Reading a two-helix minibinder against chorismate mutase, one edit at a time

The target is a bacterial chorismate mutase, and the binder is a 63-residue minibinder.

Target sequence: MAEKRDLKAVPEVKASAAKAQATSGEGAIDEWRRRIDAIDEQLMRLLNSRSACAVEIGKVKRSLGLPVYSPEREAWILERVMRENPGPLDPTAVRRVFERIIDESRRLERLAVDQEKKEPKE

Starting binder sequence: GSSDDDDDEDIEDELDAIEFTIMELMADAAENGDPEAFDRAWAAFQRILDEFIERYLRRRRGS

Predicted structure:
Amino acid sequence: MAEKRDLKAVPEVKASAAKAQATSGEGAIDEWRRRIDAIDEQLMRLLNSRSACAVEIGKVKRSLGLPVYSPEREAWILERVMRENPGPLDPTAVRRVFERIIDESRRLERLAVDQEKKEPKE
Amino acid sequence: GSSDDDDDEDIEDELDAIEFTIMELMADAAENGDPEAFDRAWAAFQRILDEFIERYLRRRRGS
Repeated sequence: MAEKRDLKAVPEVKASAAKAQATSGEGAIDEWRRRIDAIDEQLMRLLNSRSACAVEIGKVKRSLGLPVYSPEREAWILERVMRENPGPLDPTAVRRVFERIIDESRRLERLAVDQEKKEPKE
Repeated sequence: GSSDDDDDEDIEDELDAIEFTIMELMADAAENGDPEAFDRAWAAFQRILDEFIERYLRRRRGS
């Protein structure tokens, strides 16, 4: 009867025990793979949200007649991520990742500006 | 008279603060697997930006 229908809600390390059918190391490896997949999902979601925020900020700056590119802000971001990096990634590795994130965000912002030029409602 | 340079820096600082706050809320929602909180943070971002633009443009027009 009543299988594993939420008898409790203690989501500690034991939270994965409900699926702990692992008979050896195989189940543990599958567990880590699922955690990595979930992390990748979160990363994709956050990267897109970050880029969407950048696009919206760019629209605001354009509406106010302000320059969209801010090398000072980009340098500040890179400095902050290296300084606040808890590891285990090396600070230089984190910087390289963020440089690529910023590059792609700038590309998206440029595409958004180009799209507005093609469809001026003005 | 006043300097327009101070107004530009205030705008950048305010936009930075808005973005920082929203990104922090979004990161928290993503970490907790809470898409509803994520959507609420995004909606708040849009409202705050709209109000910011309207305030700024009214000030420039009224000046």

Every structure and every outcome below was computed, so a change in binding here is a prediction and not a measurement.

The first mutant carried a single edit, A30S, near the end of the binder's first helix. In the starting design, the current lead at this point, A30 used its backbone to hydrogen-bond the target's Q42, and its small side chain packed against the target's L46. For binding to the target, A30S was predicted to be inconsequential, and the starting design stayed in the lead. S30 kept both contacts. That is plausible, since a backbone hydrogen bond can survive a change of side chain, and serine is only slightly larger than alanine.

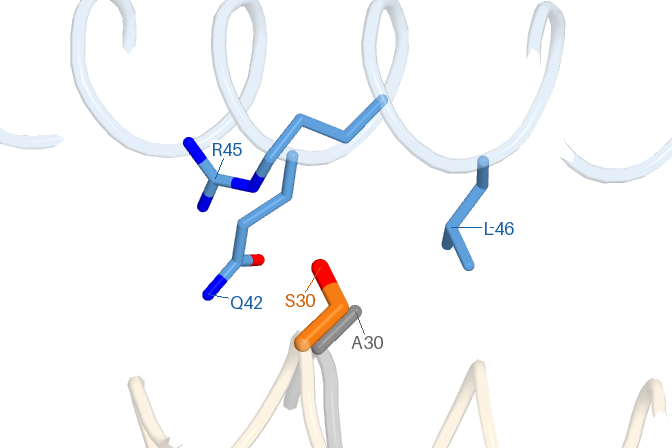
A30S in close-up, with the old side chain in gray, the new one in orange and the target's Q42, R45 and L46 in blue. Only one of the repeated predictions is pictured each time, with dashes for its possible hydrogen bonds; the description keeps to bonds found in a majority of the models.

The next mutant combined three edits: I11L and E19M on the first helix, and F38I on the second. In the lead, I11 packed on the target's L66, E19 packed on I57 and formed a salt bridge with R73, and F38 packed on S49. After I11L, E19M and F38I, the binder was predicted to show a loss in affinity relative to the current lead, which was kept. The model offered no reliable placement for the new side chains. Methionine has no charge with which to pair with R73, so the lost salt bridge probably contributed, but the three edits came together and the blame can't be divided.

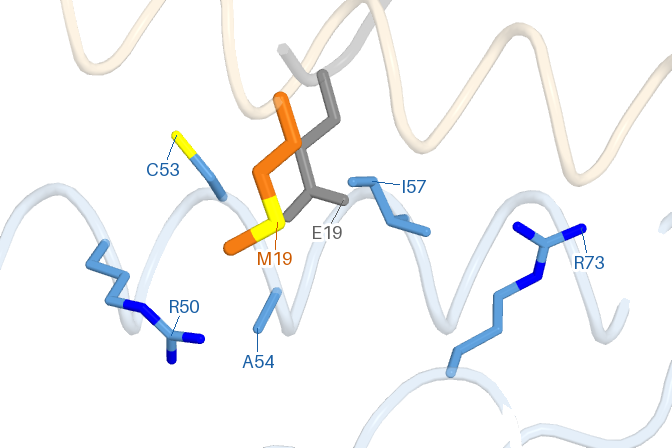
E19M in close-up, with the target's R50, C53, A54, I57 and R73.

F45A came next, in the middle of the second helix. F45 was a broad contact, its ring resting against the target's C53, E56 and I57. The F45A mutant was predicted to bind the target less tightly than the current lead, and F45 was retained. The position of A45 against the target was not predicted with confidence. The likely reason is size: alanine is far too small to cover the surface that the phenylalanine ring had covered.

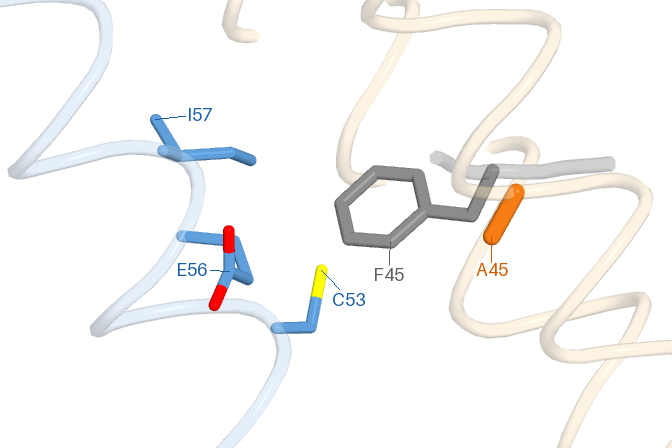
F45A in close-up, with the target's C53, E56 and I57.

Y56F removed only a hydroxyl group, toward the far end of the second helix, where Y56 packed on the target's L64. With Y56F, the predicted affinity of the binder for the target stayed where it was, and the lead did not change. F56 still packed on L64. The aromatic ring seems to be what matters to this greasy neighbor, with the hydroxyl adding little.

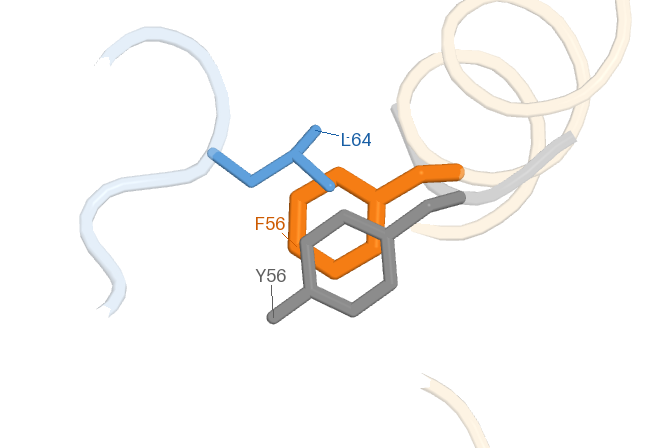
Y56F in close-up, with the target's L64.

Another triple mutant followed: E12A and M23F on the first helix, and L49H on the second. E12 had formed a salt bridge with the target's K61, M23 had packed on R50 and C53, and L49 had packed on E56 and V60. Together, E12A, M23F and L49H were predicted to weaken binding by a large margin, so none was carried forward. No trustworthy pose came out for any of the three. Alanine cannot pair with K61, and histidine is a more polar partner for V60 than leucine is. Either could have hurt, but the mutant doesn't separate them from M23F.

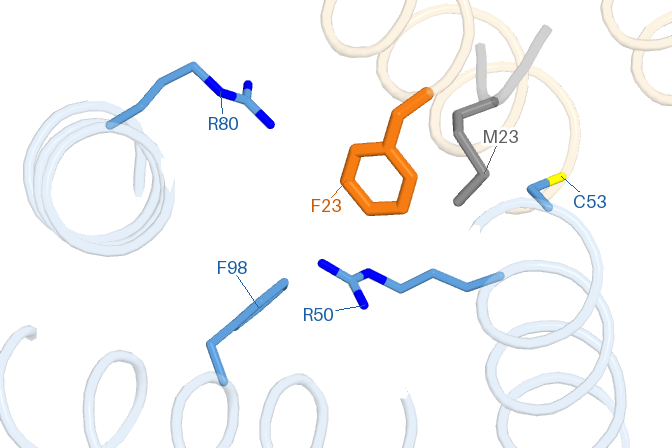
M23F in close-up, with the target's R50, C53, R80 and F98.

F38L tested the start of the second helix by itself. F38 packed on the target's S49. For binding to the target, F38L was predicted to be harmful, and F38 stayed in the lead. The model could not settle on a pose for L38. Leucine is still oily but lacks the flat aromatic ring, so the ring's larger surface is probably worth something here.

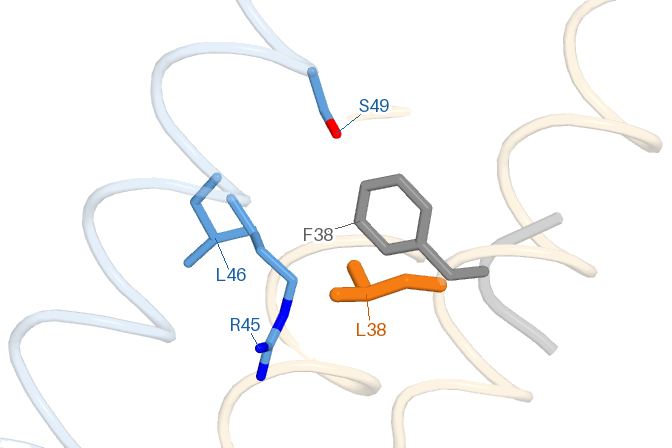
F38L in close-up, with the target's R45, L46 and S49.

M26S sat on the first helix, where M26 packed on the target's S49 and C53. After M26S, the binder was predicted to show a loss in affinity relative to the current lead, and the edit was dropped. S26 had no dependable position at the interface. Serine is shorter and more polar than methionine, so it probably gave up most of the side chain's packing surface.

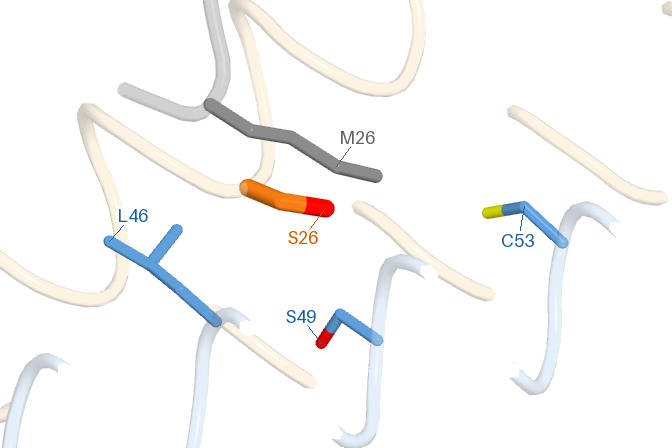
M26S in close-up, with the target's L46, S49 and C53.

The next mutant joined L15A and D16E on the first helix with I53R on the second. L15 packed on the target's V60 and K61, D16 formed a salt bridge with R73, and I53 packed on V60. The variant with L15A, D16E and I53R was predicted to bind the target far less tightly than the current lead, which carried on unchanged. None of the three new side chains was placed with confidence. Two of the edits removed oily surface near V60, and I53R put a positive charge there, which is a reasonable explanation for the drop. The share owed to D16E, which keeps the negative charge on a longer side chain, is unknown.

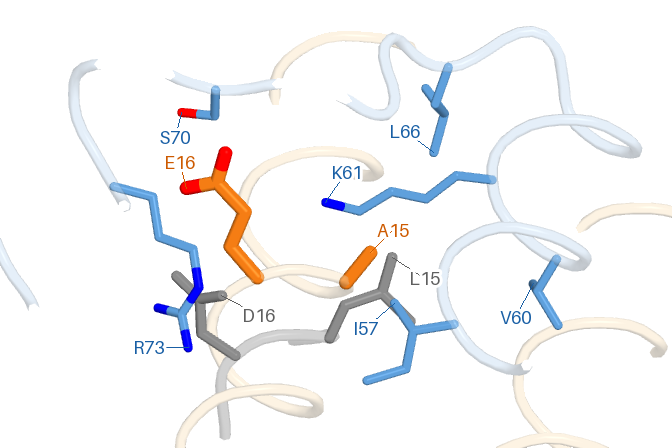
L15A and D16E in close-up, with the target's I57, V60, K61, L66, S70 and R73.

F45W returned to the middle of the second helix, this time with a larger ring in place of the phenylalanine that packed on the target's C53, E56 and I57. With F45W, the predicted affinity of the binder for the target fell sharply, and F45 was kept. The new tryptophan had no confident pose. Since alanine also lost ground here, the site seems to want a side chain of about phenylalanine's size, with tryptophan probably too bulky for the space.

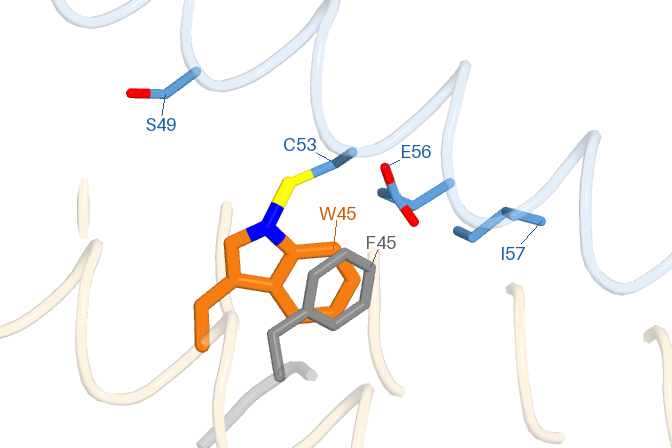
F45W in close-up, with the target's S49, C53, E56 and I57.

I11L was then tried alone, near the start of the first helix, where I11 packed on the target's L66. I11L was predicted to have no effect on binding, and the lead kept its isoleucine. L11 made only slight contact with L66. The two side chains are equally oily and the same size, which fits a neutral result, and it suggests that this contact contributes modestly.

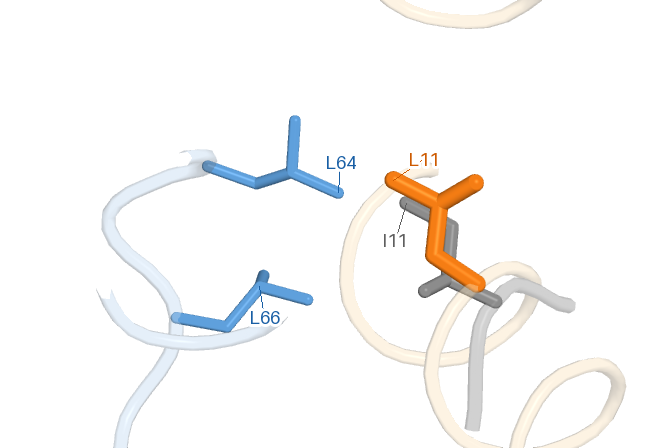
I11L in close-up, with the target's L64 and L66.

Three more edits arrived together: E12Q and D16E on the first helix, and L49S on the second. In the lead, E12 formed a salt bridge with the target's K61, D16 formed one with R73, and L49 packed on E56 and V60. For binding to the target, the combination of E12Q, D16E and L49S was predicted to be very harmful, and the lead was left as it was. None of the replacements had a well-defined pose. Glutamine lacks the charge to pair with K61, and serine offers V60 little oily surface. Both losses are plausible causes, though neither was isolated.

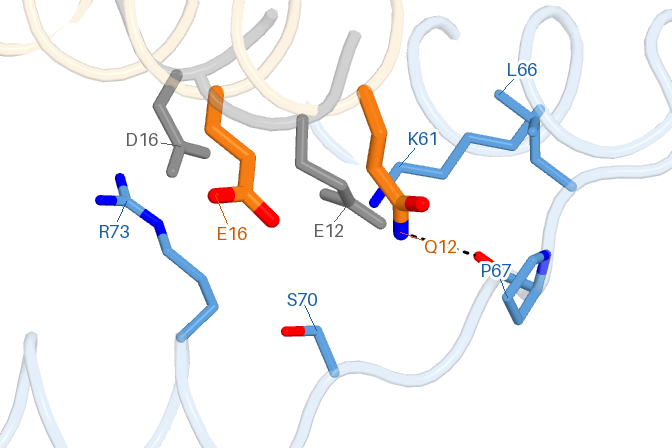
E12Q and D16E in close-up, with the target's K61, L66, P67, S70 and R73.

F52V trimmed a side chain on the second helix, where F52 packed on the target's V60. After F52V, the binder was predicted to show a gain in affinity over the current lead, so V52 was carried forward and this mutant became the new lead. The contacts don't explain the gain: V52 had no lasting contact with the target, so the design improved while losing one. What can be said is that a large aromatic ring at position 52 doesn't appear to be needed.

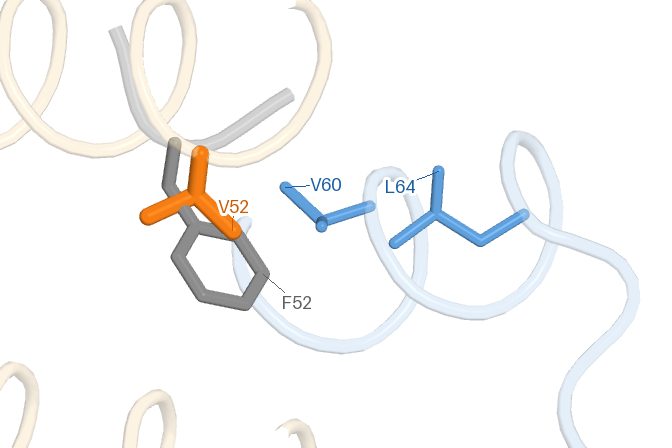
F52V in close-up, with the target's V60 and L64.

Working from the V52 lead, the next mutant changed D8R at the start of the first helix, and L49I and Y56V on the second. D8 had packed on the target's L66, L49 on E56 and V60, and Y56 on L64. The variant with D8R, L49I and Y56V was predicted to bind the target much less tightly than the current lead, and the V52 design stayed in front. The new residues could not be placed reliably. Y56V took away an aromatic ring beside L64, and D8R reversed a charge, but the mutant doesn't show which edit did the damage.

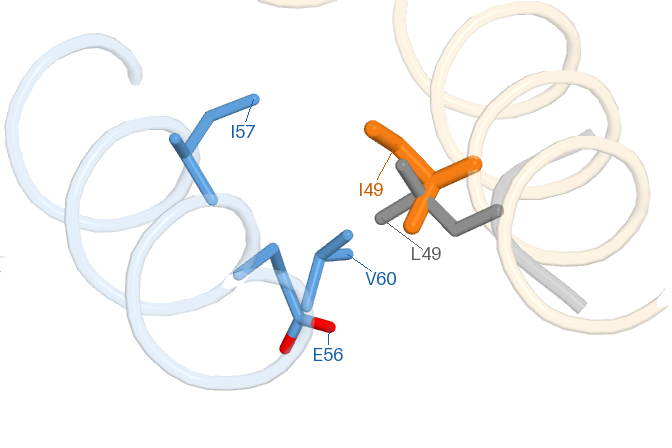
L49I in close-up, with the target's E56, I57 and V60.

L15Y was a single edit on the first helix. In the current lead, L15 packed on the target's I57, V60 and K61. With L15Y, the predicted affinity of the binder for the target fell by a large amount, and L15 remained. Y15 found no confident position. Tyrosine is bulkier than leucine and carries a polar hydroxyl, so it probably fits poorly where a compact, oily side chain had been.

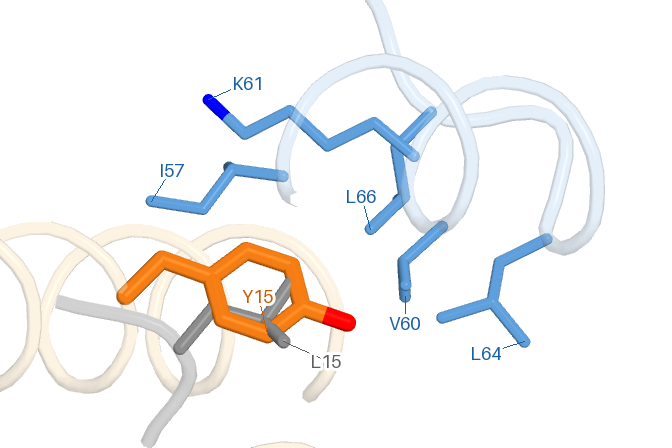
L15Y in close-up, with the target's I57, V60, K61, L64 and L66.

Q46Y replaced a polar residue on the second helix. Q46 had formed a hydrogen bond with the target's E56. Q46Y was predicted to weaken binding severely, and Q46 was kept. Y46 had only a marginal contact with E56. Around it, the binder's F38 lost its packing on S49, while W42 and L49 both lost theirs on E56; M23 gained a contact with L46. The bulkier tyrosine probably disturbed its neighbors as well as costing the hydrogen bond.

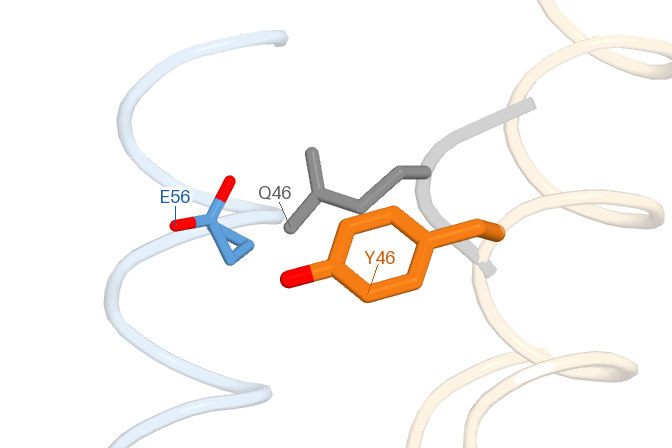
Q46Y in close-up, with the target's E56.

The next mutant combined I11F on the first helix with F45P and Y56F on the second. In the lead, I11 lightly touched the target's L64 and L66, F45 packed on C53, E56 and I57, and Y56 packed on L64. For binding to the target, I11F, F45P and Y56F together were predicted to be very harmful, and the lead did not move. No confident pose was found for the new side chains. Proline tends to break helices, and F45P also removed a central aromatic ring, so it is the natural suspect. Y56F had been neutral alone in the earlier lead, but nothing here isolates the cause.

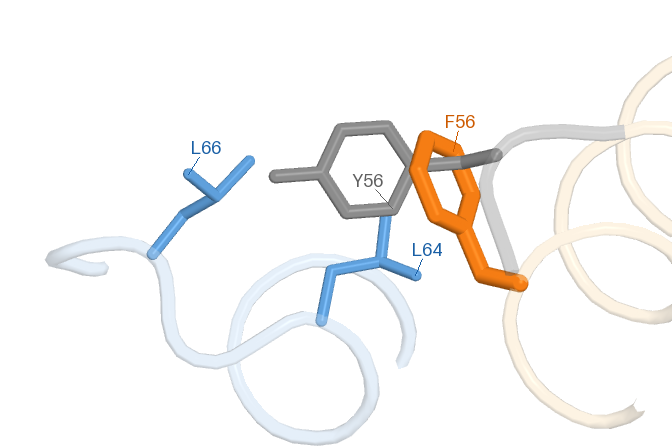
Y56F in close-up, with the mutant laid onto the earlier design's pose and the target's L64 and L66 shown.

A30I revisited the end of the first helix. In the current lead, A30 made only light contact with the target's Q42, R45 and L46. After A30I, the binder was predicted to show a large gain in affinity over the current lead, and I30 was carried forward alongside V52. I30 packed firmly on all three of those target residues. Isoleucine's extra oily bulk likely fills space that alanine left open, while serine, barely larger and more polar, had made no difference.

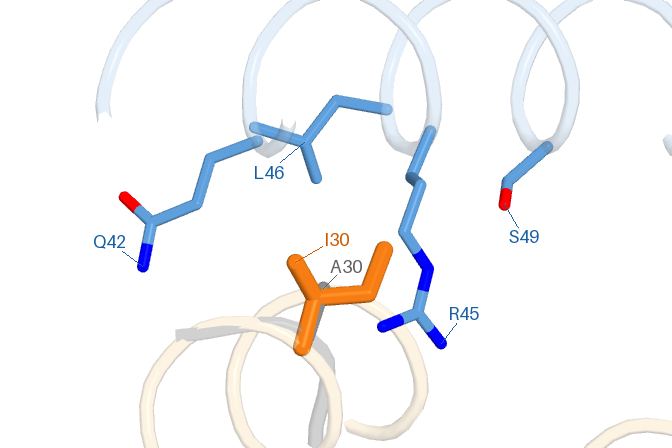
A30I in close-up, with the target's Q42, R45, L46 and S49.

Another mutant carried three edits on the first helix: F20D, M23N and E31F. F20 had only grazed the target's R80, M23 had packed on S49, R50 and C53, and E31 had lightly touched Q42. The variant with F20D, M23N and E31F was predicted to bind the target more tightly than the current lead, and all three edits were carried forward. D20 formed a salt bridge with R73, and F31 packed on Q42 and L46. N23 kept only faint contact with its old partners. Elsewhere, I22 gained packing on C53, while E19 lost its contact with C53 and M26 lost those with S49 and C53. The new charge pair and the new aromatic contact probably outweighed those losses, though the three edits were never tested separately.

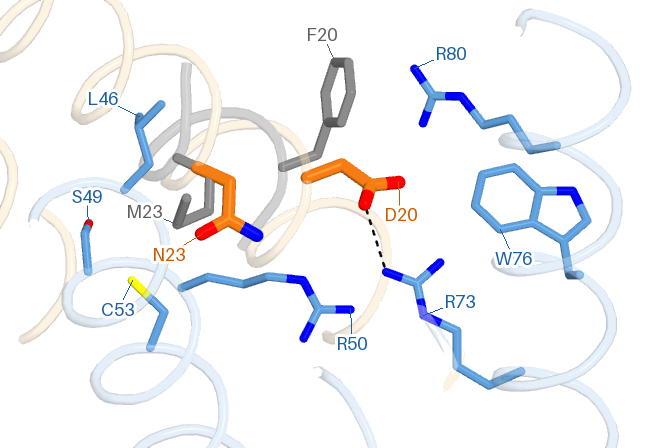
M23N and F20D in close-up, with the target's L46, S49, R50, C53, R73, W76 and R80.

That last mutant is the best design overall, and it is predicted to bind far more tightly than the starting design. It differs from the start by F20D, M23N, A30I, E31F and F52V.

Final binder sequence: GSSDDDDDEDIEDELDAIEDTINELMADAIFNGDPEAFDRAWAAFQRILDEVIERYLRRRRGS

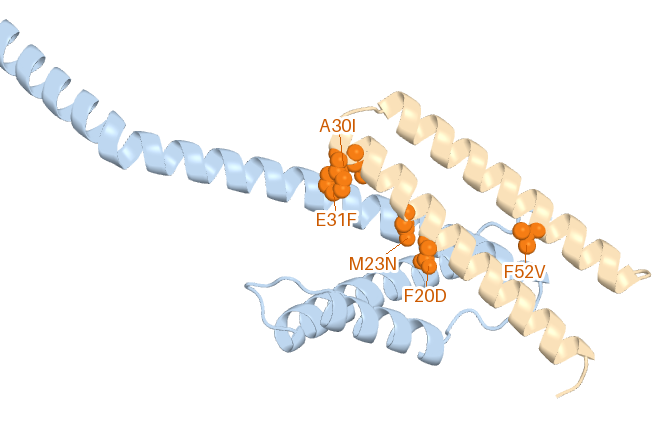
The whole final complex, with the target in pale blue, the binder in pale orange and the side chains that differ from the start as orange spheres.

Taken together, the predictions favor a binder that lays an oily stripe along the target's helix from L46 to L64 and sets negative charges beside R73. On the second helix, position 45 wants phenylalanine, since both alanine and tryptophan lost ground there. Position 38 also favors phenylalanine over leucine, and position 56 accepts phenylalanine or tyrosine beside L64. On the first helix, L15 should stay compact and oily, and M26 did better than serine. Position 30 rewards a larger oily side chain against R45 and L46. Q46 is worth keeping for its hydrogen bond to E56.

Other lessons are less certain because the edits came in groups. D16, E19 and D20 all pair with R73 in the final model, which suggests that acidic residues suit that spot, but none was tested alone. Every mutant that changed L49 did much worse, always with other edits present, so leucine is the cautious choice. F31 looks promising against Q42 and L46, on the same terms. The things to avoid are polar or undersized replacements in the oily stripe, oversized rings at positions 15, 45 and 46, and the assumption that every contact helps, since F52V gave one up and was still predicted to improve binding.